# Substitutions in a nanobody against a Bradyrhizobium VRR-NUC domain protein

The target is a VRR-NUC domain-containing protein from Bradyrhizobium: MIAFACRVDHDPREPSEHKLQTQVIDLIDIGKTHPDIFAFAIPNAGRRGFQTATKMKAEGLRAGVADVCVMLLEGRTGWLELKKRKGGRQSDEQKGFEARCKRLGHPYALARTLDEAITALVRWGVLKPTNF

The starting nanobody, numbered sequentially rather than by an antibody scheme: QVQLVESGGGLVQAGGSLRLSCTASGRTSSIRVVAWFRQAPGKERDRVSAILVSTGITWYHDSVKGRFTISRDNAKNTVYLQMNSLKPEDTAVYYCAAGSGGKPFLNESNAYWGQGTQVTVSS

Modelled complex:
């Protein structure tokens, strides 16, 4: 019997992206180089009822925003988009958000694997390379 | 409802080694991170090491890096802390903590805590 969750191979909602995002959030929380670095999820469109989606759009929900926001040192903000390795393409709205980040100078990365996320997070000063 | 039980503490001479164990029981499938903390008298509780149980990724406080090794045995619901080259400064009560859900696991109120095990390193 496996008592710790050593592997989650199937999540009927969003198996690859949910697992990847969970791992990334946990990794930042464990490995961040400074206690004030702070990552949080951006609620995006998903399995929502019609009334919930309408209310959130009225409250400012925007298509294409990255999945994770990371408050960085020195007043910077990083945006991390996570996609499944297979079949996960950026939408036109996501490409637009990436372009906006570039024009405004906000760090942006798209990651399909934990290693790609780690590479971006090391570049942003969130993680040390010694454990990855 | 998760219960954590630490074991393996004791008295050891400087330069010696100890291995701590943290065994989890109850609803352990929600645990994603396990960490070891320590608290010496009159000091704040500090995180010593942590492990992501699903991936095996580890973290170490600089004061123990190279001397302590955290590891897991998921089949036994157990996380270990191998402590080598012990120093008198390592003397503390060591606590196991487990984080669940999507919240930061640190020393927040959502973590499960063990009772602690005393480690005493004599000069």
């Amino acid at each position: 019997m496996i008592a710790f969750a050593c592997r989650v191979d199937h999540d009927p909602r969003e198996p690859s992206e949910h697992k990847l995002q969970t791992q990334v959030i946990d990794l930042i929380d464990i490995g961040k180089t400074h206690p004030d670095i702070f990552a949080f999820a951006i609620p995006n469109a998903g399995r929502r009822g019609f009334q919930t989606a309408t209310k959130m759009k009225a409250e400012g929900l925007r298509a294409g925003v990255a999945d994770v926001c990371v408050m960085l040192l020195e007043g910077r903000t990083g945006w991390l988009e996570l996609k499944k390795r297979k079949g996960g393409r950026q939408s036109d709205e996501q490409k637009g958000f990436e372009a906006r980040c570039k024009r405004l100078g906000h760090p942006y990365a798209l990651a399909r694997t934990l290693d790609e996320a780690i590479t971006a997070l090391v570049r942003w000063g969130v993680l040390k390379p010694t454990n990855f | 409802q998760v219960q954590l039980v630490e074991s393996g503490g004791g008295l050891v001479q400087a330069g010696g080694s100890l291995r701590l164990s943290c065994t989890a029981s109850g609803r352990t499938s929600s645990i994603r991170v396990v960490a070891w903390f320590r608290q010496a008298p009159g000091k704040e509780r500090d995180r010593v090491s942590a492990i992501l149980v699903s991936t095996g990724i580890t973290w170490y406080h600089d004061s123990v890096k190279g001397r302590f090794t955290i590891s897991r045995d998921n089949a036994k619901n157990t996380v270990y802390l191998q402590m080598n080259s012990l120093k008198p400064e390592d003397t503390a009560v060591y606590y196991c903590a487990a984080g669940s859900g999507g919240k930061p696991f640190l020393n927040e109120s959502n973590a499960y805590w063990g009772q602690g095990t005393q480690v005493t390193v004599s000069s």

All structures and outcomes here come from a prediction model, not from measurement, and real binding may differ.

## 1. What does R32V/T55N do?

Result: The variant is a far poorer predicted binder. In the parent sequence, CDR1's Arg32 lies against the target's Thr22 and forms a salt bridge with its Asp26, while CDR2's Thr55 meets the target's Gln23. The variant cannot be placed reliably on the target. Valine cannot form that salt bridge, a plausible cause, but Asn55 may share the blame.

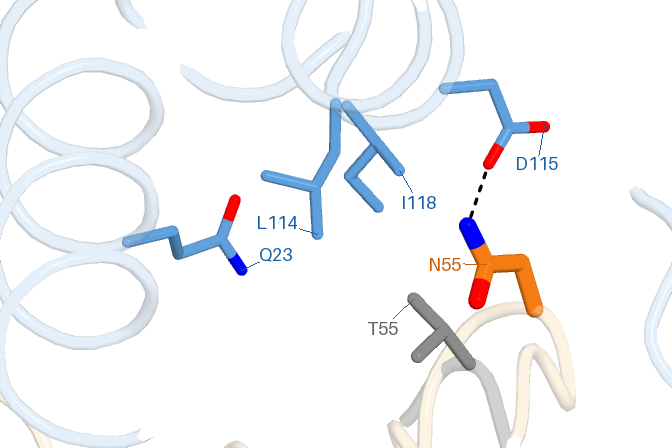
T55N near the target's Gln23, Leu114, Asp115 and Ile118, with the old side chain gray, the new one orange and target residues blue. Here and below, any dashes link polar atoms that lie close in one sampled model; the text follows the consensus of the predictions, so the two can differ.

## 2. How does W59Y fare?

Result: It is predicted to be neutral. Trp59 in CDR2 covers the target's Ile30 and Gly31 and hydrogen-bonds to the Ile30 backbone. Tyrosine covers both, adds the target's Leu27 and moves the hydrogen bond to that residue's backbone. Despite some reshuffling of other contacts, one aromatic ring seems able to replace another.

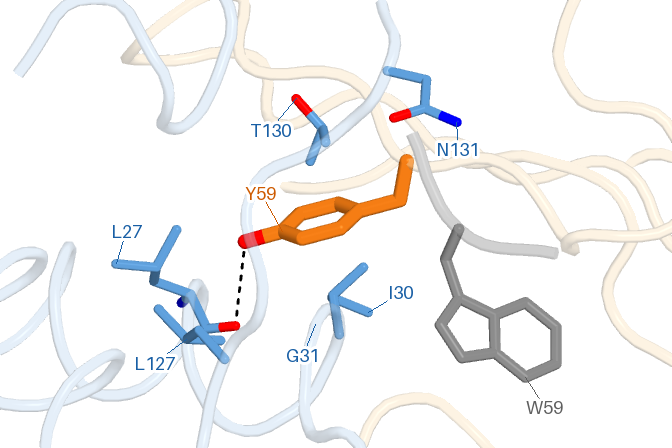
W59Y with the target's Leu27, Ile30 and Gly31.

## 3. What is the effect of A50L?

Result: A weaker binder is expected. CDR2's Ala50 sits against the target's Ile30, whereas leucine finds no consistent contact and the nanobody docks differently. The larger side chain probably does not fit.

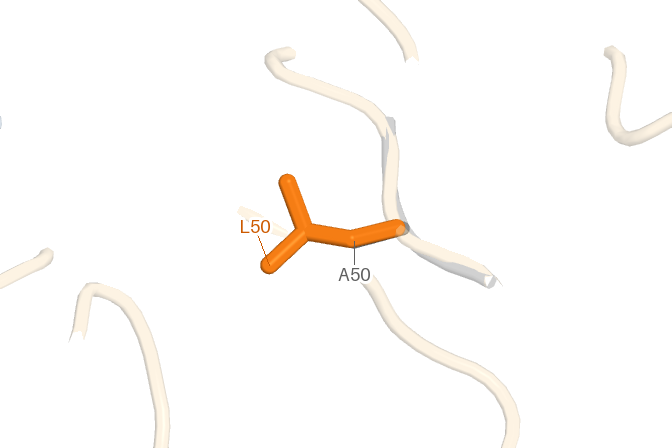
A50L, with the old binder overlaid on the new pose and no target residue close enough to draw.

## 4. What happens with P104S?

Result: The substitution is predicted to be beneficial and joins the parent sequence. Pro104 in CDR3 has no lasting target contact, and serine only brushes the target's Asp29 and Lys32. In the framework, Lys65 gains a hydrogen bond to the backbone of the target's Phe132, while Asn77 and Val79 lose packing on the target's Ala3 and Phe4. Removing proline's backbone constraint may let the nanobody settle better.

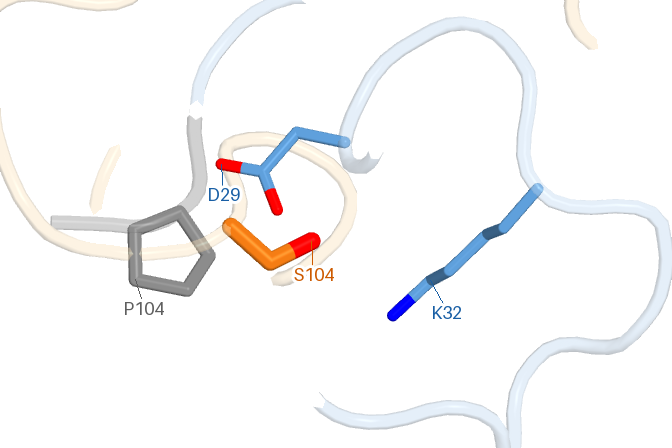
P104S beside the target's Asp29 and Lys32.

## 5. How does T55S compare?

Result: This variant is inferior by the score. Without threonine's methyl group, the CDR2 residue only grazes the target's Gln23, and framework Arg47 stops packing against the target's Ile30. The methyl may help seat this part of the nanobody.

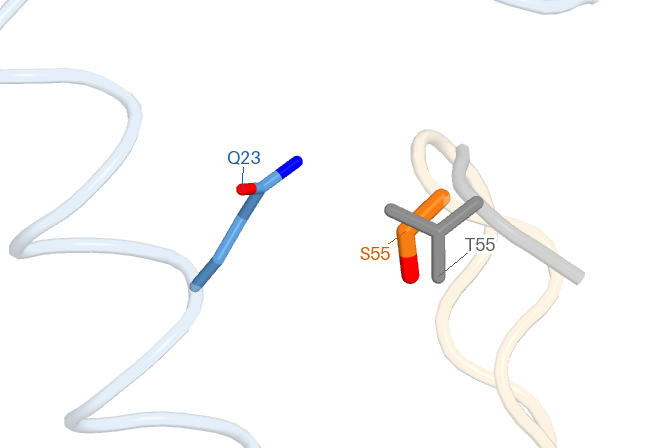
T55S next to the target's Gln23.

## 6. What does A50S/S54N do?

Result: Together these CDR2 substitutions are predicted to be harmless, and the parent sequence stays. Ser50 keeps alanine's contact with the target's Ile30, consistent with a site suited to small residues. Position 54 trades a glancing contact with the target's Gln23 for one with its Asp9. The pose shifts, and the binder's Val33 loses the target's Asp26 and Ile30.

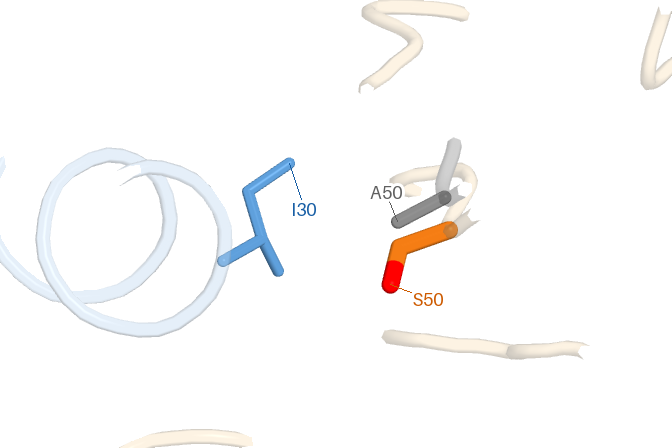
A50S against the target's Ile30.

## 7. How does W59I/F105L fare?

Result: It is a poorer predicted binder. Trp59 now spans the target's Ile30, Gly31, Asn131 and Phe132; isoleucine keeps the first two and adds Leu27, but misses the last two. In CDR3, Phe105 skims the target's Asp29, while leucine rests on its Ile30.

The pose shifts, and despite new contacts elsewhere, framework Asp62 loses its hydrogen bond to the target's Asn131. The missing ring at 59 may be responsible, though the two effects cannot be separated.

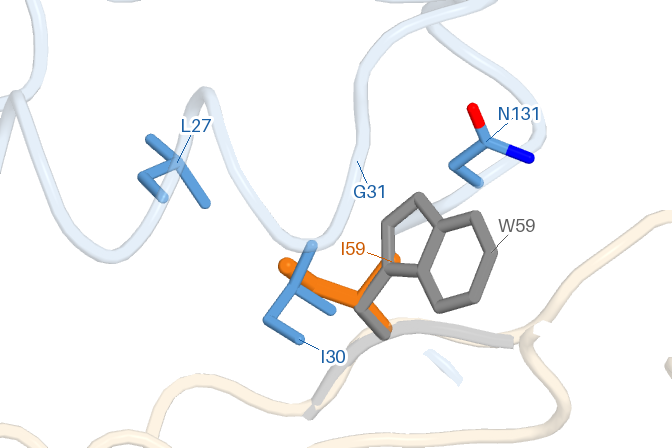
W59I with the target's Leu27, Ile30, Gly31 and Asn131, the old binder overlaid on the new pose.

## 8. What is the effect of S104R?

Result: The substitution is predicted to be deleterious. Serine in this CDR3 position lightly contacts the target's Asp29 and Lys32, whereas arginine lies against its Ile25 and forms no salt bridge. A long, positive side chain may be awkward beside the target's Lys32.

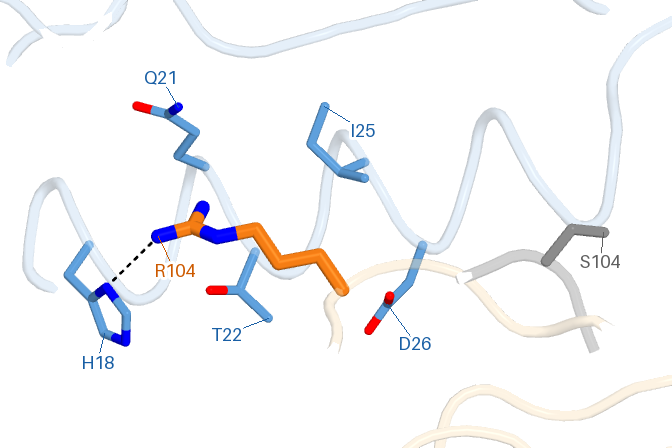
S104R near the target's Thr22, Ile25 and Asp26, the old binder overlaid on the new pose.

## 9. What happens with I31V/S54G?

Result: Predicted binding is about the same, so neither is kept. In CDR1, Val31 reaches the target's Phe4, which Ile31 does not reliably touch in this parent sequence. In CDR2, position 54 moves from brushing the target's Gln23 to brushing its Ala5. CDR3's Leu106 also gains the target's Lys32, without net benefit.

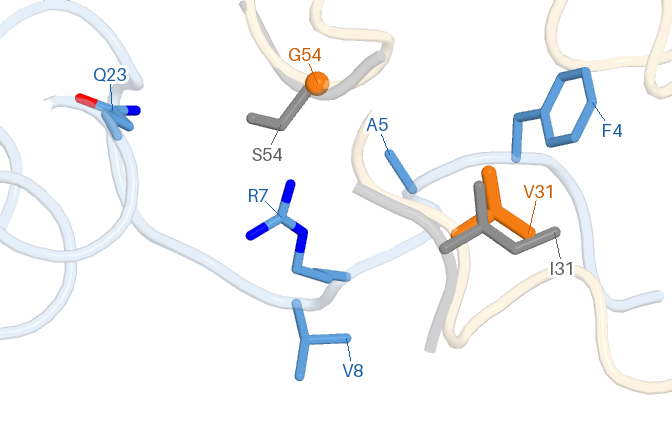
I31V/S54G with the target's Phe4, Ala5 and Gln23.

## 10. How does W59A compare?

Result: The variant is expected to be a much weaker binder. Of tryptophan's four target partners, alanine retains only Ile30, picking up Phe4 as the pose shifts. The backbone of neighboring framework Tyr60 also loses its hydrogen bonds to the target's Asn131. Since tyrosine is tolerated at 59, a broad aromatic face probably holds this region in place.

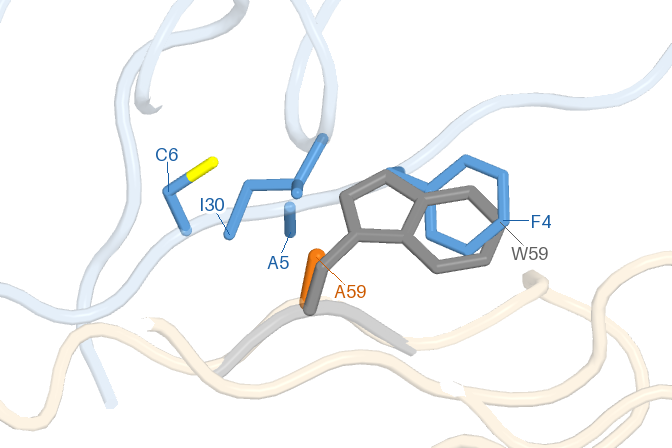
W59A near the target's Phe4 and Ile30, the old binder overlaid on the new pose.

## 11. What does T58S do?

Result: It is predicted to be helpful and is carried forward. Threonine and serine at this CDR2 position both make only marginal contact with the target's Asn131 and Phe132, so the contacts do not explain the gain.

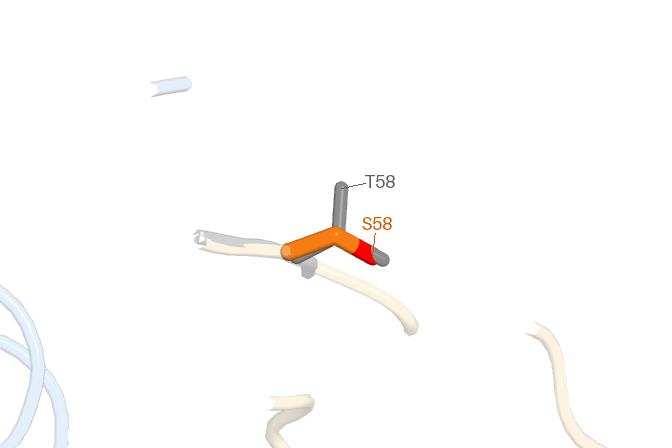
T58S, with no target residue close enough to draw.

## 12. How does S54G fare alone?

Result: A neutral effect is predicted, and Ser54 stays. Serine skims the target's Arg7 and Gln23, and glycine its Cys6, Val8 and Asp9, while the binder's Val34 gains the target's Phe4. This CDR2 side chain appears dispensable.

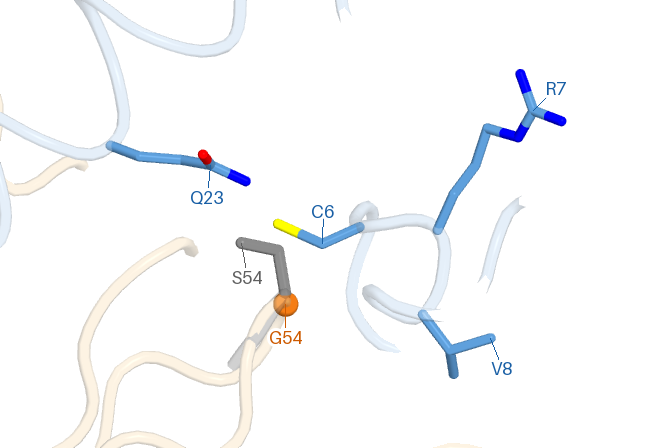
S54G near the target's Cys6, Arg7, Val8 and Gln23.

## 13. What is the effect of G102M?

Result: The change is predicted to be strongly harmful. Gly102 in CDR3 sits just within reach of the target's Asp26 and Asp29, whereas methionine presses against Asp29 and Ile30. Added contact is not necessarily useful: the loop may need glycine's flexibility, or the greasy side chain may crowd an acidic surface.

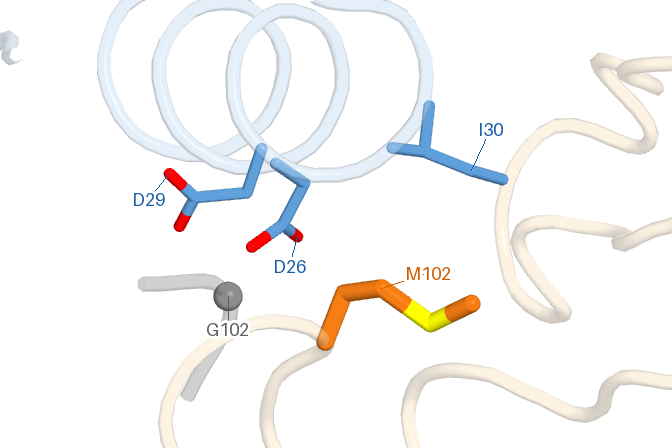
G102M with the target's Asp26, Asp29 and Ile30.

## 14. What happens with V33T?

Result: The score is about level, leaving the parent sequence unchanged. Threonine, similar in shape to valine, keeps this CDR1 position on the target's Ile30 and adds its Asp26. The backbone of the binder's Phe105 gains a hydrogen bond to the target's Asp29, while Thr55 loses the target's Gln23. These changes may cancel.

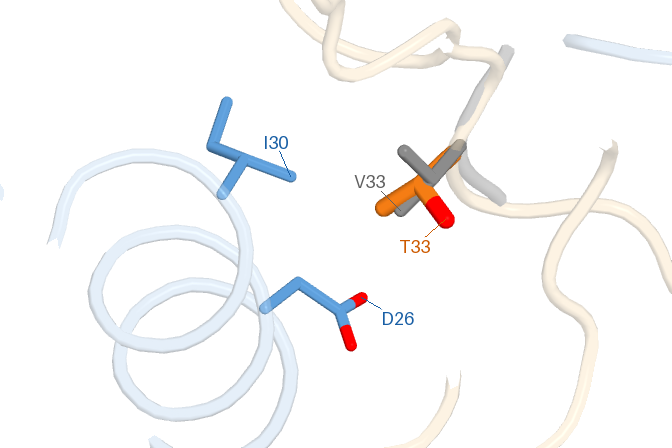
V33T against the target's Asp26 and Ile30.

## 15. How does G26N/T28S compare?

Result: This CDR1 pair is predicted to be harmless but is not adopted. Asn26 loses glycine's faint contact with the target's Ile2. Thr28 hydrogen-bonds to that residue's backbone and rests on the target's Phe4, while serine merely skirts Ala3, Phe4 and Ala5. Thr55 again loses the target's Gln23, suggesting that this contact alone does not explain the cost of T55S.

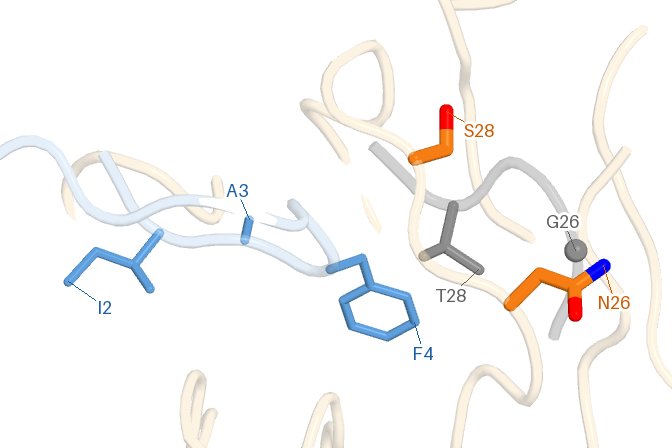
G26N/T28S beside the target's Ile2, Ala3 and Phe4.

## 16. What does S29V do?

Result: Little change in binding is expected, and serine stays. Ser29 in CDR1 grazes the target's Ile2 and Ala3; valine makes fuller hydrophobic contact with Ile2, and the binder's Val34 gains the target's Phe4. Extra packing on this N-terminal loop seems to earn little.

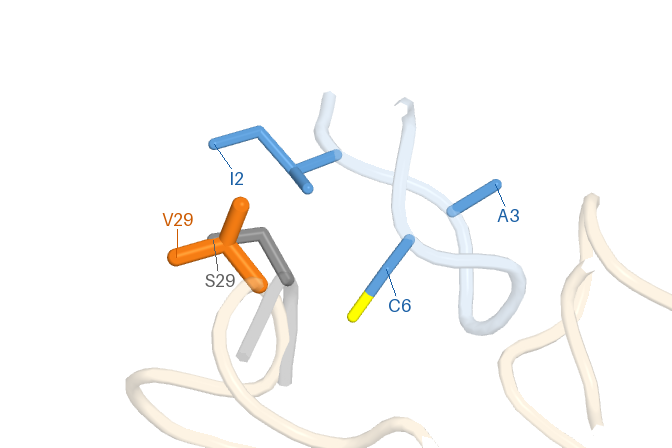
S29V near the target's Ile2, Ala3 and Cys6.

## 17. How does I31T fare?

Result: It is predicted to be neutral and is not retained. In the current parent sequence, CDR1's Ile31 lies against the target's Phe4. The smaller, more polar threonine gives up that contact at no apparent cost.

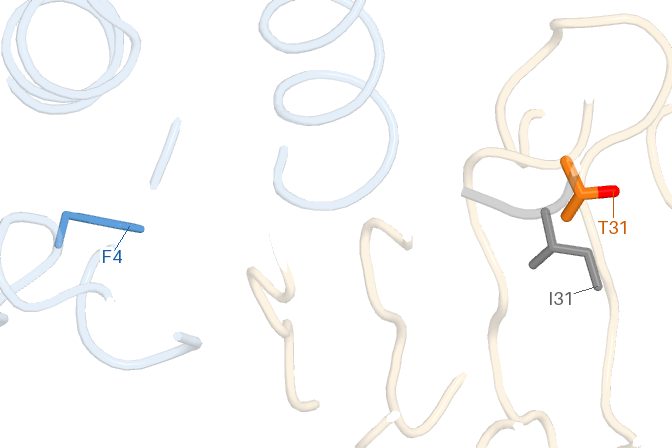
I31T near the target's Phe4.

## 18. What is the effect of G99K/K103E?

Result: The variant is a better predicted binder and becomes the parent sequence. In CDR3, Gly99 has no stable target contact, while lysine just reaches the target's acidic Asp26 and Asp29. Lys103 only brushes the target's Asp29, whereas glutamate forms a salt bridge with its Lys32 and rests against its Phe38.

Better charge matching may outweigh both Glu103's closeness to the like-charged Asp29 and the lost contact between the binder's Val33 and the target's Ile30. Neither substitution is tested alone, so neither can take the credit.

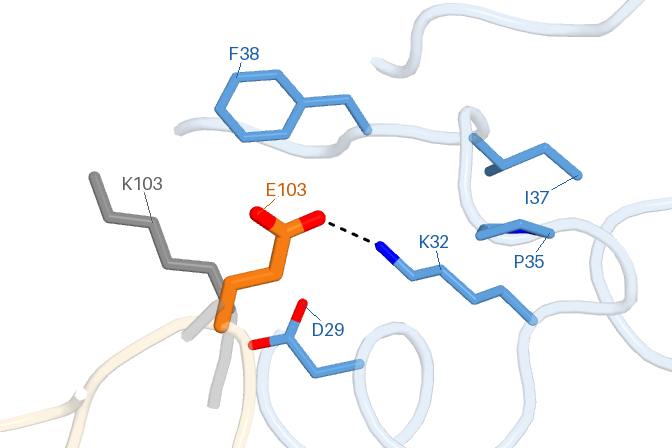
K103E with the target's Asp29, Lys32 and Phe38.

## What does this target want from a binder?

The best design carries T58S/G99K/K103E/P104S and is a far better predicted binder than the start, with a confidently modelled interface: QVQLVESGGGLVQAGGSLRLSCTASGRTSSIRVVAWFRQAPGKERDRVSAILVSTGISWYHDSVKGRFTISRDNAKNTVYLQMNSLKPEDTAVYYCAAKSGGESFLNESNAYWGQGTQVTVSS

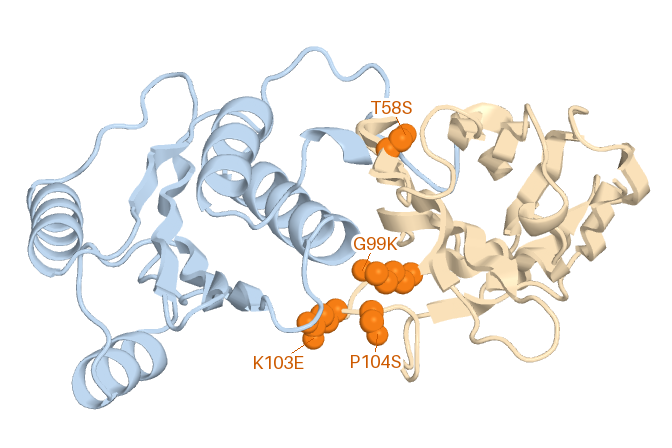
The final complex, with the target pale blue, the binder pale orange and side chains that differ from the start as orange spheres.

The predictions favor covering the target's helix around Asp26, Leu27 and Ile30. The binder does this with positive Arg32 paired to Asp26, hydrophobic Leu52, a small residue at 50, and Arg47 hydrogen-bonded to the Ile30 backbone. Threonine is preferred at 55.

Position 59 is best kept aromatic. Tryptophan there links the helix to the target's Asn131 and Phe132, where the binder's Tyr60 backbone, Asp62 and Lys65 add hydrogen bonds, and serine is favored at neighboring 58. Salt bridges from the binder's Asp62 and Arg72 reach the target's Lys128 and Asp9, respectively.

In CDR3, the predictions favor glycine at 102, serine at 104, and Lys99 together with Glu103, facing the target's acidic helix and Lys32. They disfavor bulky replacements at 50, 102 and 104, alanine at 59, and the R32V/T55N and W59I/F105L pairs. Binder positions 26, 28, 29, 31 and 54, near the target's N-terminal loop, tolerate the changes tried but show no predicted gain.